Reworking a minibinder against a cyanobacterial rhodanese-like protein

The binder covers a tryptophan-bearing helix on the target, the glycine-rich loops beside it, and a rim of mostly hydrophobic side chains. The target is a rhodanese-like domain-containing protein from Cyanophyceae, and the binder is a 63-residue minibinder with two helices joined by a loop.

Target sequence: MSQYADSSVLVDTQWLANHLNDPNVRIIEVDMSLEPYKNAHIPSAVFWNIFTDLLLPDLKMNWDAQAFEKLMARSGITNDTTVIAYGSYPGTGAWIFWLLKVFGHENARVLNGGYQKWKSEACPLLMRRLTLLMRSPAFKTLHFYAKLYLPITTILTHGL

Starting binder: MKTKEEEKEELKEILQKIANKSFLDLLFESKKNGGKILKDPDKYQKIEHKLLKYFIKLLKILK

Modelled complex:
Amino acid sequence: MSQYADSSVLVDTQWLANHLNDPNVRIIEVDMSLEPYKNAHIPSAVFWNIFTDLLLPDLKMNWDAQAFEKLMARSGITNDTTVIAYGSYPGTGAWIFWLLKVFGHENARVLNGGYQKWKSEACPLLMRRLTLLMRSPAFKTLHFYAKLYLPITTILTHGL
Amino acid sequence: MKTKEEEKEELKEILQKIANKSFLDLLFESKKNGGKILKDPDKYQKIEHKLLKYFIKLLKILK
Repeated sequence: MSQYADSSVLVDTQWLANHLNDPNVRIIEVDMSLEPYKNAHIPSAVFWNIFTDLLLPDLKMNWDAQAFEKLMARSGITNDTTVIAYGSYPGTGAWIFWLLKVFGHENARVLNGGYQKWKSEACPLLMRRLTLLMRSPAFKTLHFYAKLYLPITTILTHGL
Repeated sequence: MKTKEEEKEELKEILQKIANKSFLDLLFESKKNGGKILKDPDKYQKIEHKLLKYFIKLLKILK
């Protein structure tokens, strides 16, 4: 039945899209630079830079617990917060899941299919060109964004 | 000479180094490939699941 190694760890894109305003869920975008995040990101996602927030200059992992606790605190994460991370590159969510567990944060899950699946299914995104105009919850704007995206998204929406 | 707790801590350090190196190698290789893997949802997901299984296995060893 289960195709996945541990279904309790994975969350689907539909689940996350329905929990974008859940105060007990925090979404983290993790990438090598800020530019992808500025161009588009999952609503409510906070940005972490792999090199400056997580690694030392020699590319070894920064295991300083106080530094990690500060990163968690400024990201709005408490012991009860479920953390879900993603990034542009495959494996990023799994890596952050592992780091969270090693640092003792048990409430960590992985977005199934990551950012690529999220985008391919036309799930909500905050985009640079529309960010200054956005005032509404991401879920209700899904159909608005679907009409602004390429014809592929329109075909998927109307082909249901 | 070494306690069970000291041996476990040394194993933890070794496994953490290997785990982080494994991800960083994948990250840089993915960047080097020019994003082709990033645009194929099935390949992206397979890589993510493989790495997730690897990390879950490592966590069981550390506990």

Every structure and change in binding here is predicted, not measured. Each round makes one or two replacements in the working design, meaning the best binder so far, and is judged against it.

Round 1 tries F55W in the binder's second helix, where the phenylalanine rests against target A94, W95 and W98. There is reason to expect that F55W makes binding weaker. The tryptophan reaches the same residues, but the binder shifts and its N20 loses a hydrogen bond to target W95. The larger ring probably fits only by displacing the binder.

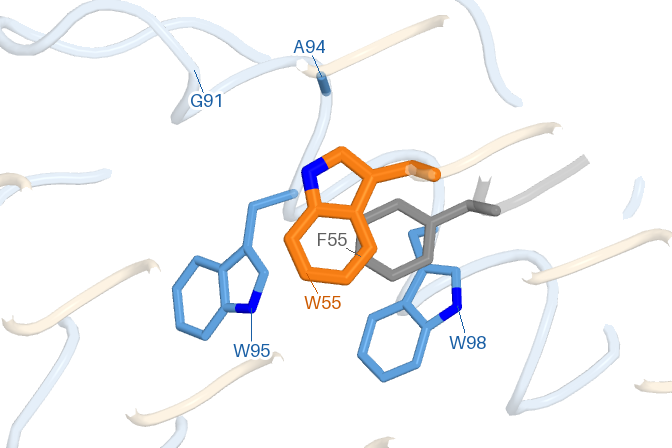
F55W, with the old side chain in gray, the new one in orange, and target G91, A94, W95 and W98 in blue. In every panel, a dashed line is a polar contact in that particular model; a bond that most other predictions lack is treated as absent in the text.

Round 2 pairs L26D in the first helix with K53L in the second. L26 only grazes target P90 and G91, and K53 grazes target A5. In this variant, the predicted hold on the target is weaker. D26 makes no lasting contact, and L53 just brushes target Q3. A charge beside a hydrophobic interface may be costly, though either replacement could be responsible.

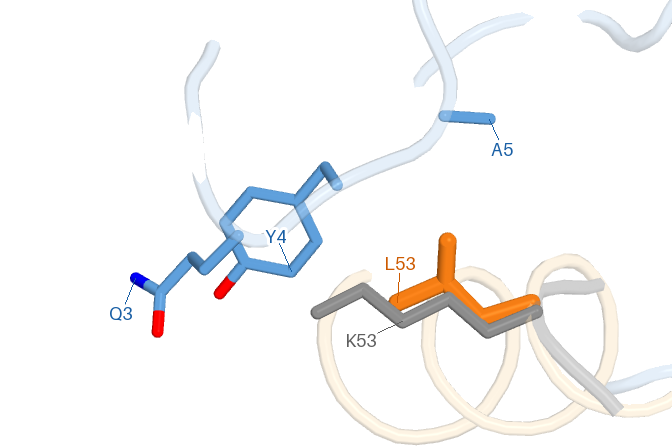
K53L near target Q3, Y4 and A5.

Round 3 makes L52G in the second helix, where the leucine sits among target V9, L10, A94, F97 and V110. Modelled recognition of the target is poorer than in the working design. Glycine scarcely reaches target Y4 and A94, and the binder moves. Removing the side chain likely empties a hydrophobic pocket and may loosen the helix too.

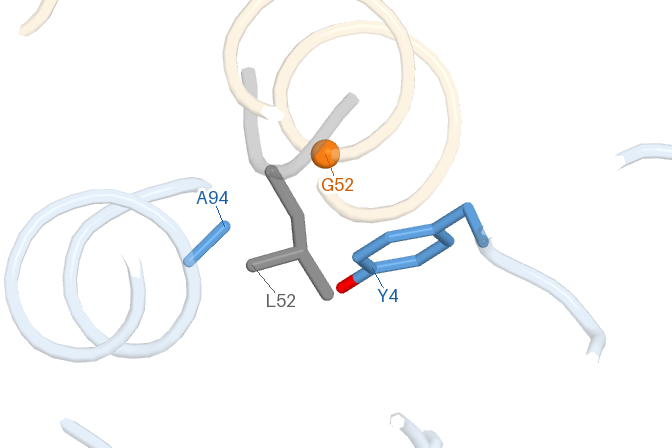
L52G near target Y4 and A94, with the old binder laid onto the new pose.

Round 4 tries Q16K in the first helix, where the glutamine lies against target W63, W98 and V102. Introduced into the working design, Q16K produces a predicted gain in binding, and it is carried forward. Lysine stays against target W63 and W98. Its long chain and positive charge may suit these aromatic rings, although no new contact accounts for the gain.

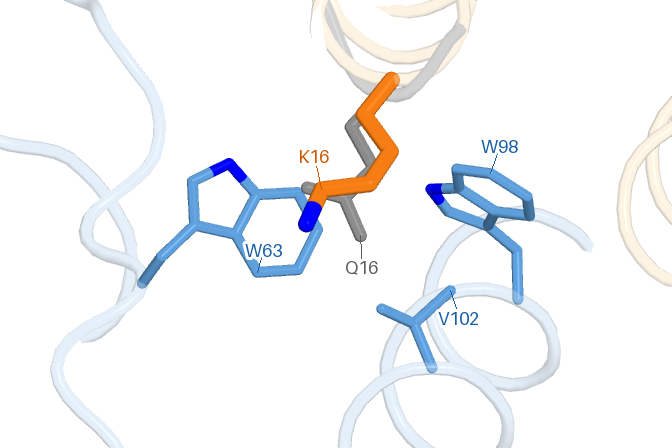
Q16K with target W63, W98 and V102.

Round 5 combines Y44I and E48D in the second helix. Y44 hydrogen-bonds to the target backbone at G87 and Y89 and touches nearby residues including P90 and Q116. E48 bonds to the target backbone at G93 and A94. The pair weakens computed binding. I44 keeps only target P90 and Q116, while D48 bonds to the backbone of target G91 instead. Losing the hydroxyl and shortening the acid could each matter.

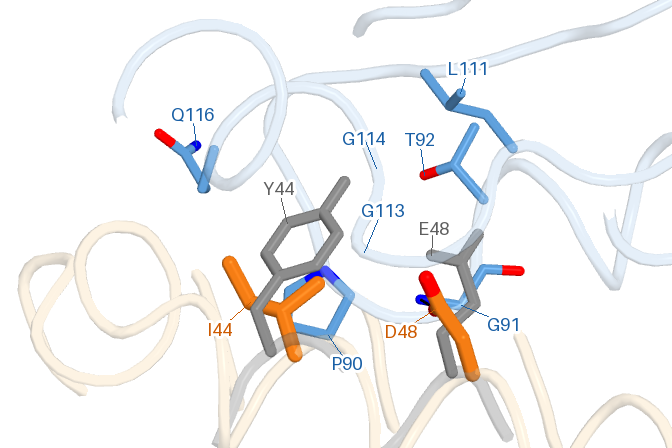
Y44I and E48D with target P90, G91, G113 and Q116.

Round 6 makes A19G in the first helix, where the alanine meets target W98. There is reason to expect weaker binding. Glycine hardly touches that ring, so the cost may lie in the missing methyl contact or in a more flexible helix.

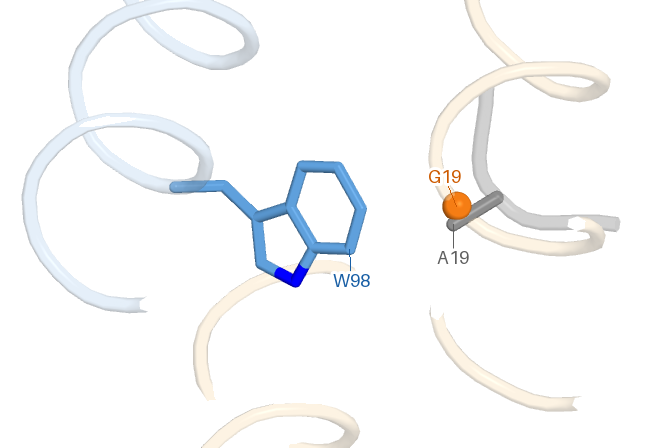
A19G beside target W98.

Round 7 pairs L24V and I47V, one in each helix. L24 contacts target L55, and I47 contacts target P90. In this variant, the binder's hold is predicted to be much weaker. Both valines keep those partners, but binder E48 loses its hydrogen bonds to the backbone of target G93 and A94. Shorter side chains may seat the helices less well, though their effects cannot be separated.

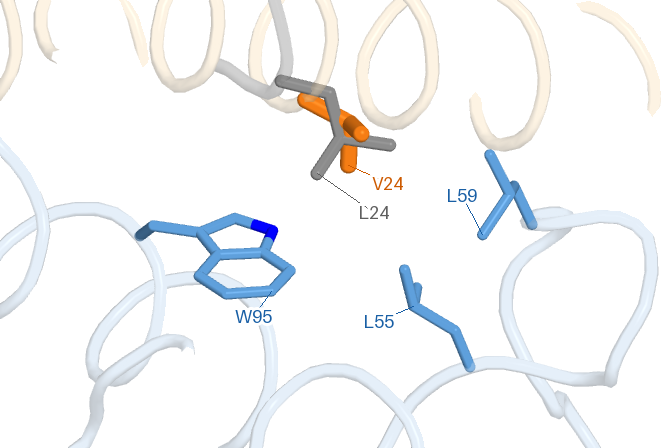
L24V with target L55, L59 and W95.

Round 8 tries Q45M in the second helix, where the glutamine hydrogen-bonds to target N112 and touches G113. Predicted recognition is about equal to that of the working design, which keeps Q45. Methionine lies along target N112, G113 and K117, perhaps making up in surface contact what it loses in hydrogen bonding.

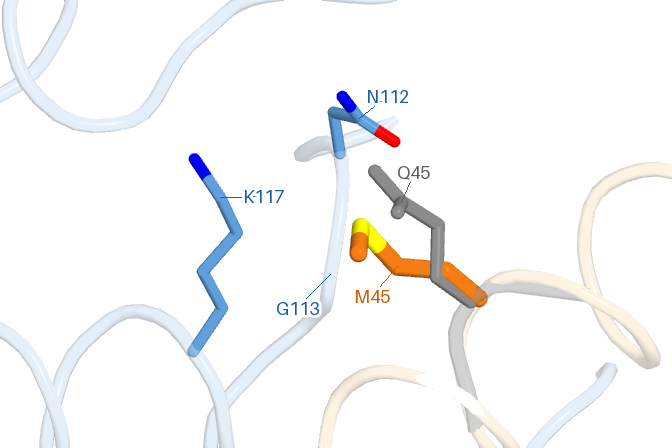
Q45M with target N112, G113 and K117.

Round 9 makes N20T in the first helix. The asparagine touches target M61 and hydrogen-bonds to target W95 and W98. N20T produces essentially no net change in computed binding and is not kept. Threonine retains the M61 contact without either bond, which suggests those bonds are dispensable.

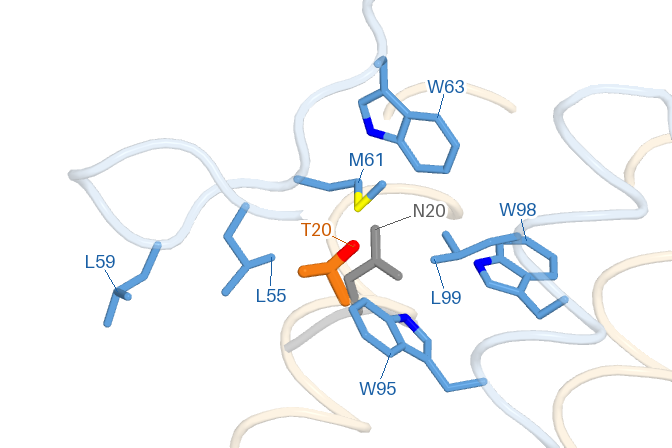
N20T among target M61, W63, W95 and W98.

Round 10 tries N20I, replacing the same asparagine between target M61, W95 and W98. This replacement weakens predicted binding. Isoleucine touches all of them and target W63 as well, so more contact is not automatically better. Since threonine also gives up the hydrogen bonds, the likelier problem is extra bulk or the complete loss of polarity.

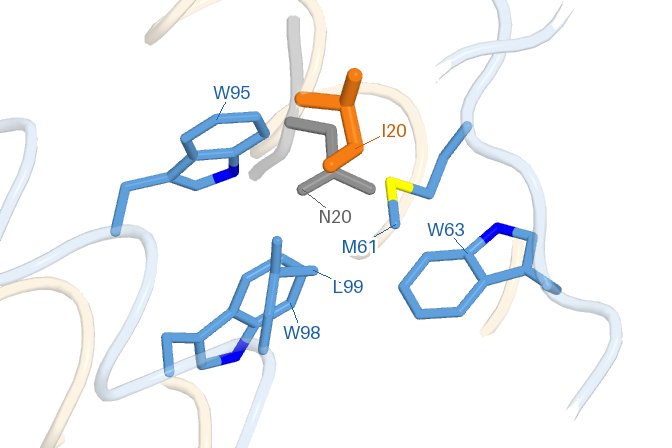
N20I among target M61, W63, W95, W98 and L99.

Round 11 makes L27I in the first helix, where the leucine nestles against target M32, I50 and Y89. There is reason to expect that L27I makes binding weaker. Isoleucine keeps target M32 and Y89 but loses I50. The two side chains are isomers, so branching closer to the backbone probably gives a poorer fit.

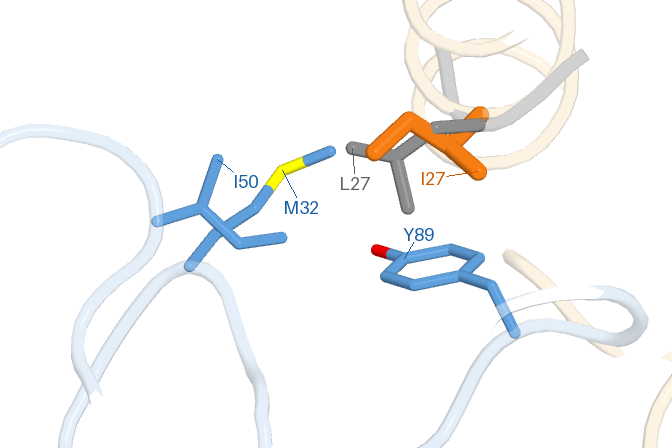
L27I with target M32, I50 and Y89.

Round 12 combines S30F in the first helix with H49Y in the second. S30 touches target Y89, while H49 touches target L10 and hydrogen-bonds to N112. In this variant, the modelled hold on the target is stronger, and both replacements join Q16K in the working design. F30 covers target Y89 and P90, whereas Y49 has no persistent partner. An aromatic ring against tyrosine and proline is a plausible source of the gain, but neither replacement is tested alone.

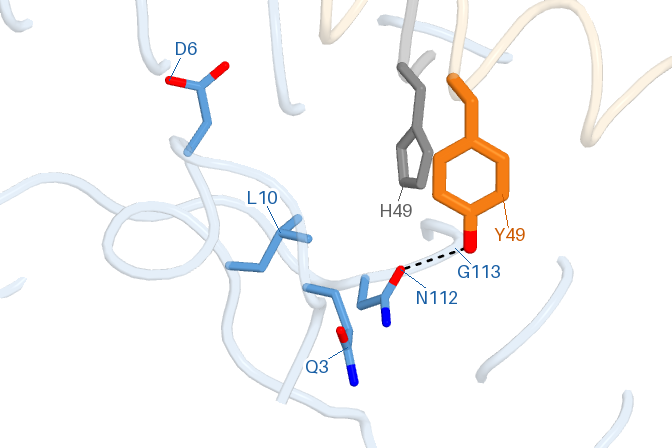
H49Y near target Q3, D6, L10, N112 and G113.

Round 13 pairs L38E in the loop with E48Q in the second helix. L38 leans on target Y89, and E48 now bonds to the backbone of target G91 and touches G113. Predicted recognition is far poorer than in the working design. The binder shifts, E38 makes a backbone hydrogen bond with target Q116, and Q48 switches to the backbone of target L111 and G113. An amide may be unable to stand in for a carboxylate here, but losing the leucine could also contribute.

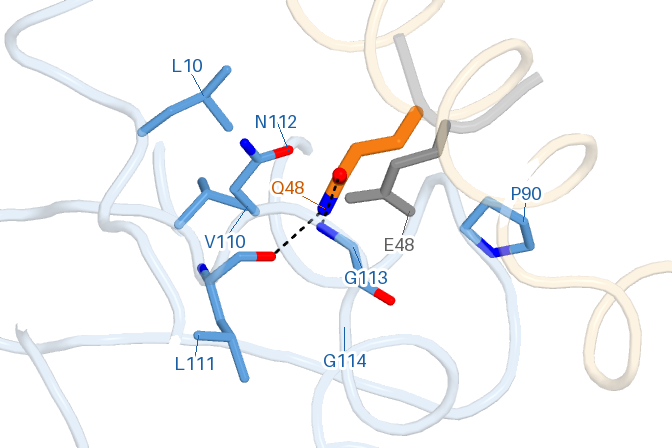
E48Q with target P90, L111 and G113.

Round 14 combines L27V and F55Q. L27 now contacts target Y89 and W95, and F55 contacts target A94, W95 and W98. Together they produce a large loss in computed binding. In a shifted pose, V27 meets target M32 and F51, while Q55 bonds to the backbone of target A94 and leaves W95. The new hydrogen bond apparently cannot repay the hydrophobic cover lost across the two sites.

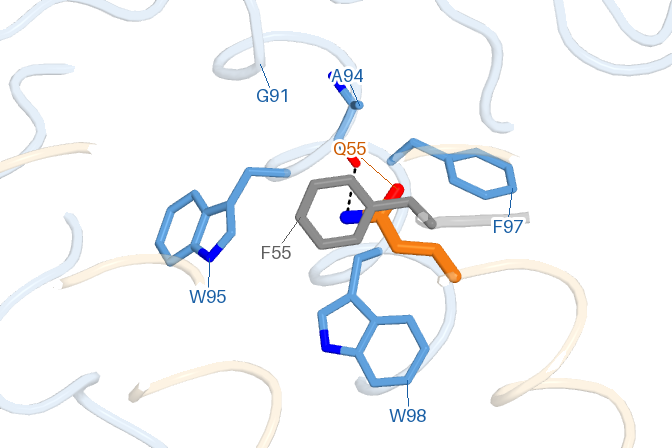
F55Q with target A94, W95, F97 and W98.

Round 15 pairs Q45M with Y49A in the second helix. Q45 now hydrogen-bonds to target Q116 and the G113 backbone, and Y49 has no stable target contact. The pair greatly weakens predicted binding. Both new residues touch target Y4, and M45 also meets target G113 and K117. The neutral result for Q45M in round 8 casts suspicion on Y49A, but Q45 had different partners then, and the contacts do not explain why tyrosine would matter.

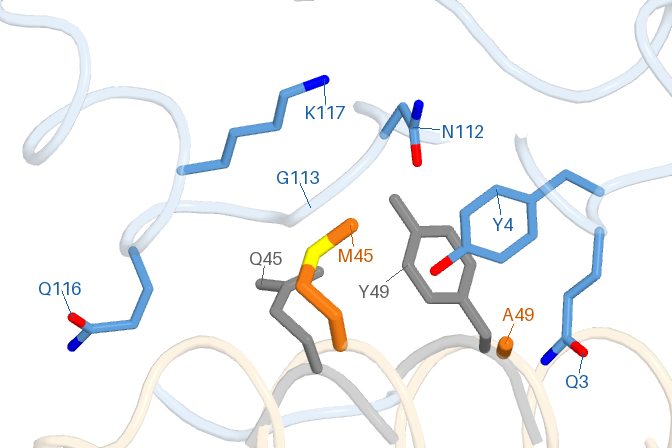
Q45M and Y49A with target Y4, G113, Q116 and K117.

Round 16 tries A19G in the current working design, where the alanine no longer touches the target consistently. There is reason to expect that it makes binding weaker. Glycine only skims target W98. With little contact to lose, reduced helix stability is the explanation that best fits both this round and round 6.

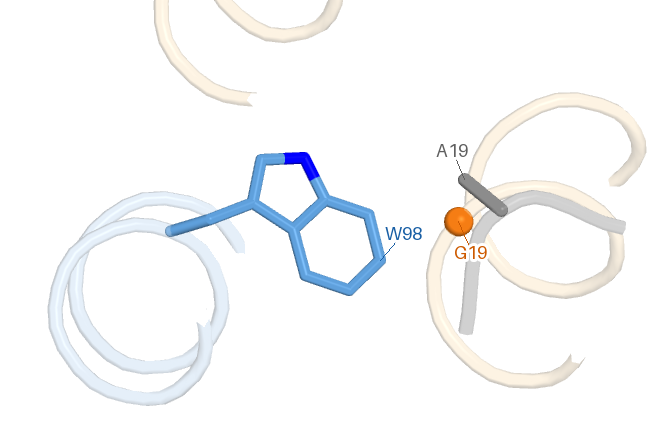
A19G next to target W98.

Round 17 combines F23V and F28M in the first helix. F23 lies on target G91, T92 and W95, and F28 on target M32 and F51. In this variant, the predicted hold is far weaker. V23 keeps only target W95, M28 hardly reaches target M32, and the binder shifts. One or both rings probably help to seat the helix.

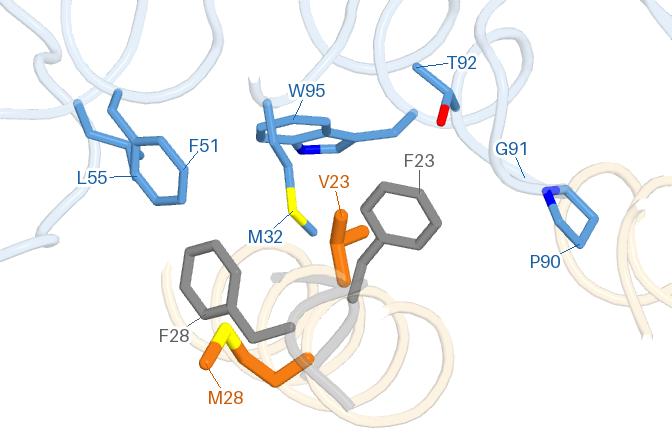
F23V and F28M with target M32, F51, G91, T92 and W95.

Round 18 pairs L27R with F55W. The leucine touches target Y89 and W95, and the phenylalanine touches target A94, W95 and W98. Computed recognition is far poorer than in the working design. The binder cannot be placed reliably, so there are no new contacts to interpret. A charge in a hydrophobic site may compound the crowding suspected for F55W alone.

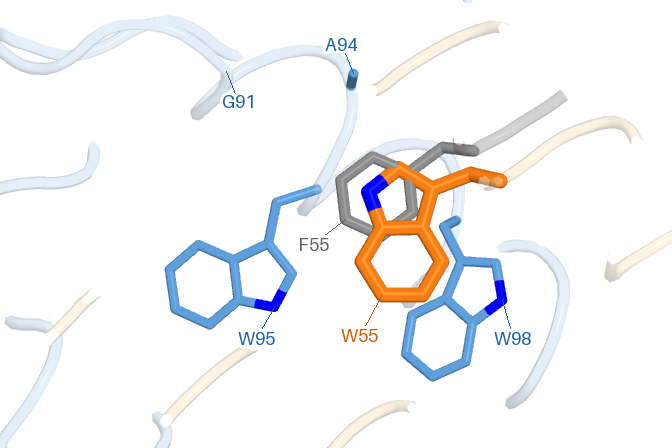
F55W with target G91, A94, W95 and W98.

Round 19 combines K16M and F30W in the first helix. K16 rests on target W63, W98 and V102, and F30 on target Y89 and P90. The pair produces about no net change in predicted binding and is not kept. Both new residues retain the same partners. These sites seem to accept another long chain and another ring, although opposing effects could be cancelling.

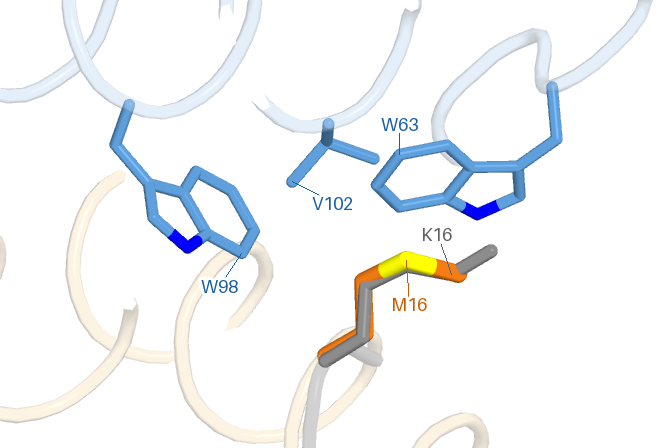
K16M with target W63, W98 and V102.

The best design overall is the one from round 12, carrying Q16K, S30F and H49Y. It is predicted to bind far better than the starting binder, and its interface is modelled with confidence.

Final binder: MKTKEEEKEELKEILKKIANKSFLDLLFEFKKNGGKILKDPDKYQKIEYKLLKYFIKLLKILK

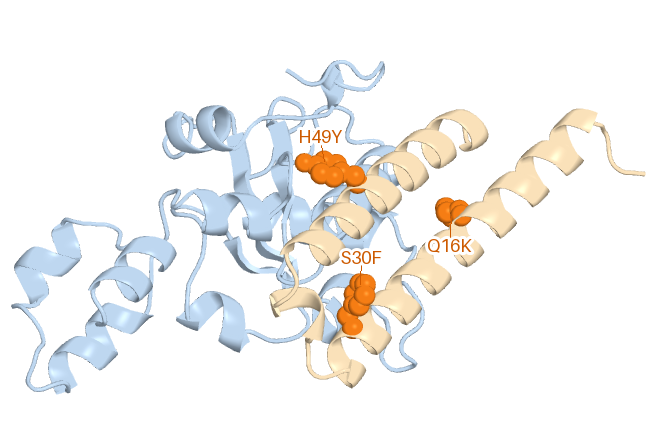
The final complex, with the target in pale blue, the binder in pale orange, and the side chains changed by Q16K, S30F and H49Y as orange spheres.

The predictions favor a binder that covers the target's exposed aromatic residues with closely fitting side chains. On the first helix, that means a long side chain such as K16 against target W63 and W98, and a small polar residue, asparagine or threonine, at position 20. It also means L27 and an aromatic residue at position 30 around target Y89. Binder F23, L24 and F28 extend the cover over target W95, L55 and F51, though the evidence for them, as for position 30, comes from paired replacements.

On the second helix, the predictions favor L52 in the pocket by target L10, A94 and V110, and F55 against target W95 and W98. Paired replacements also support keeping Y44 and E48, which hydrogen-bond to the target backbone, along with I47, the loop's L38 and, for unclear reasons, Y49. The changes to avoid are glycine at helical positions 19 and 52, isoleucine at 20 or 27, tryptophan at 55 and, more tentatively, shorter or charged side chains on the hydrophobic face.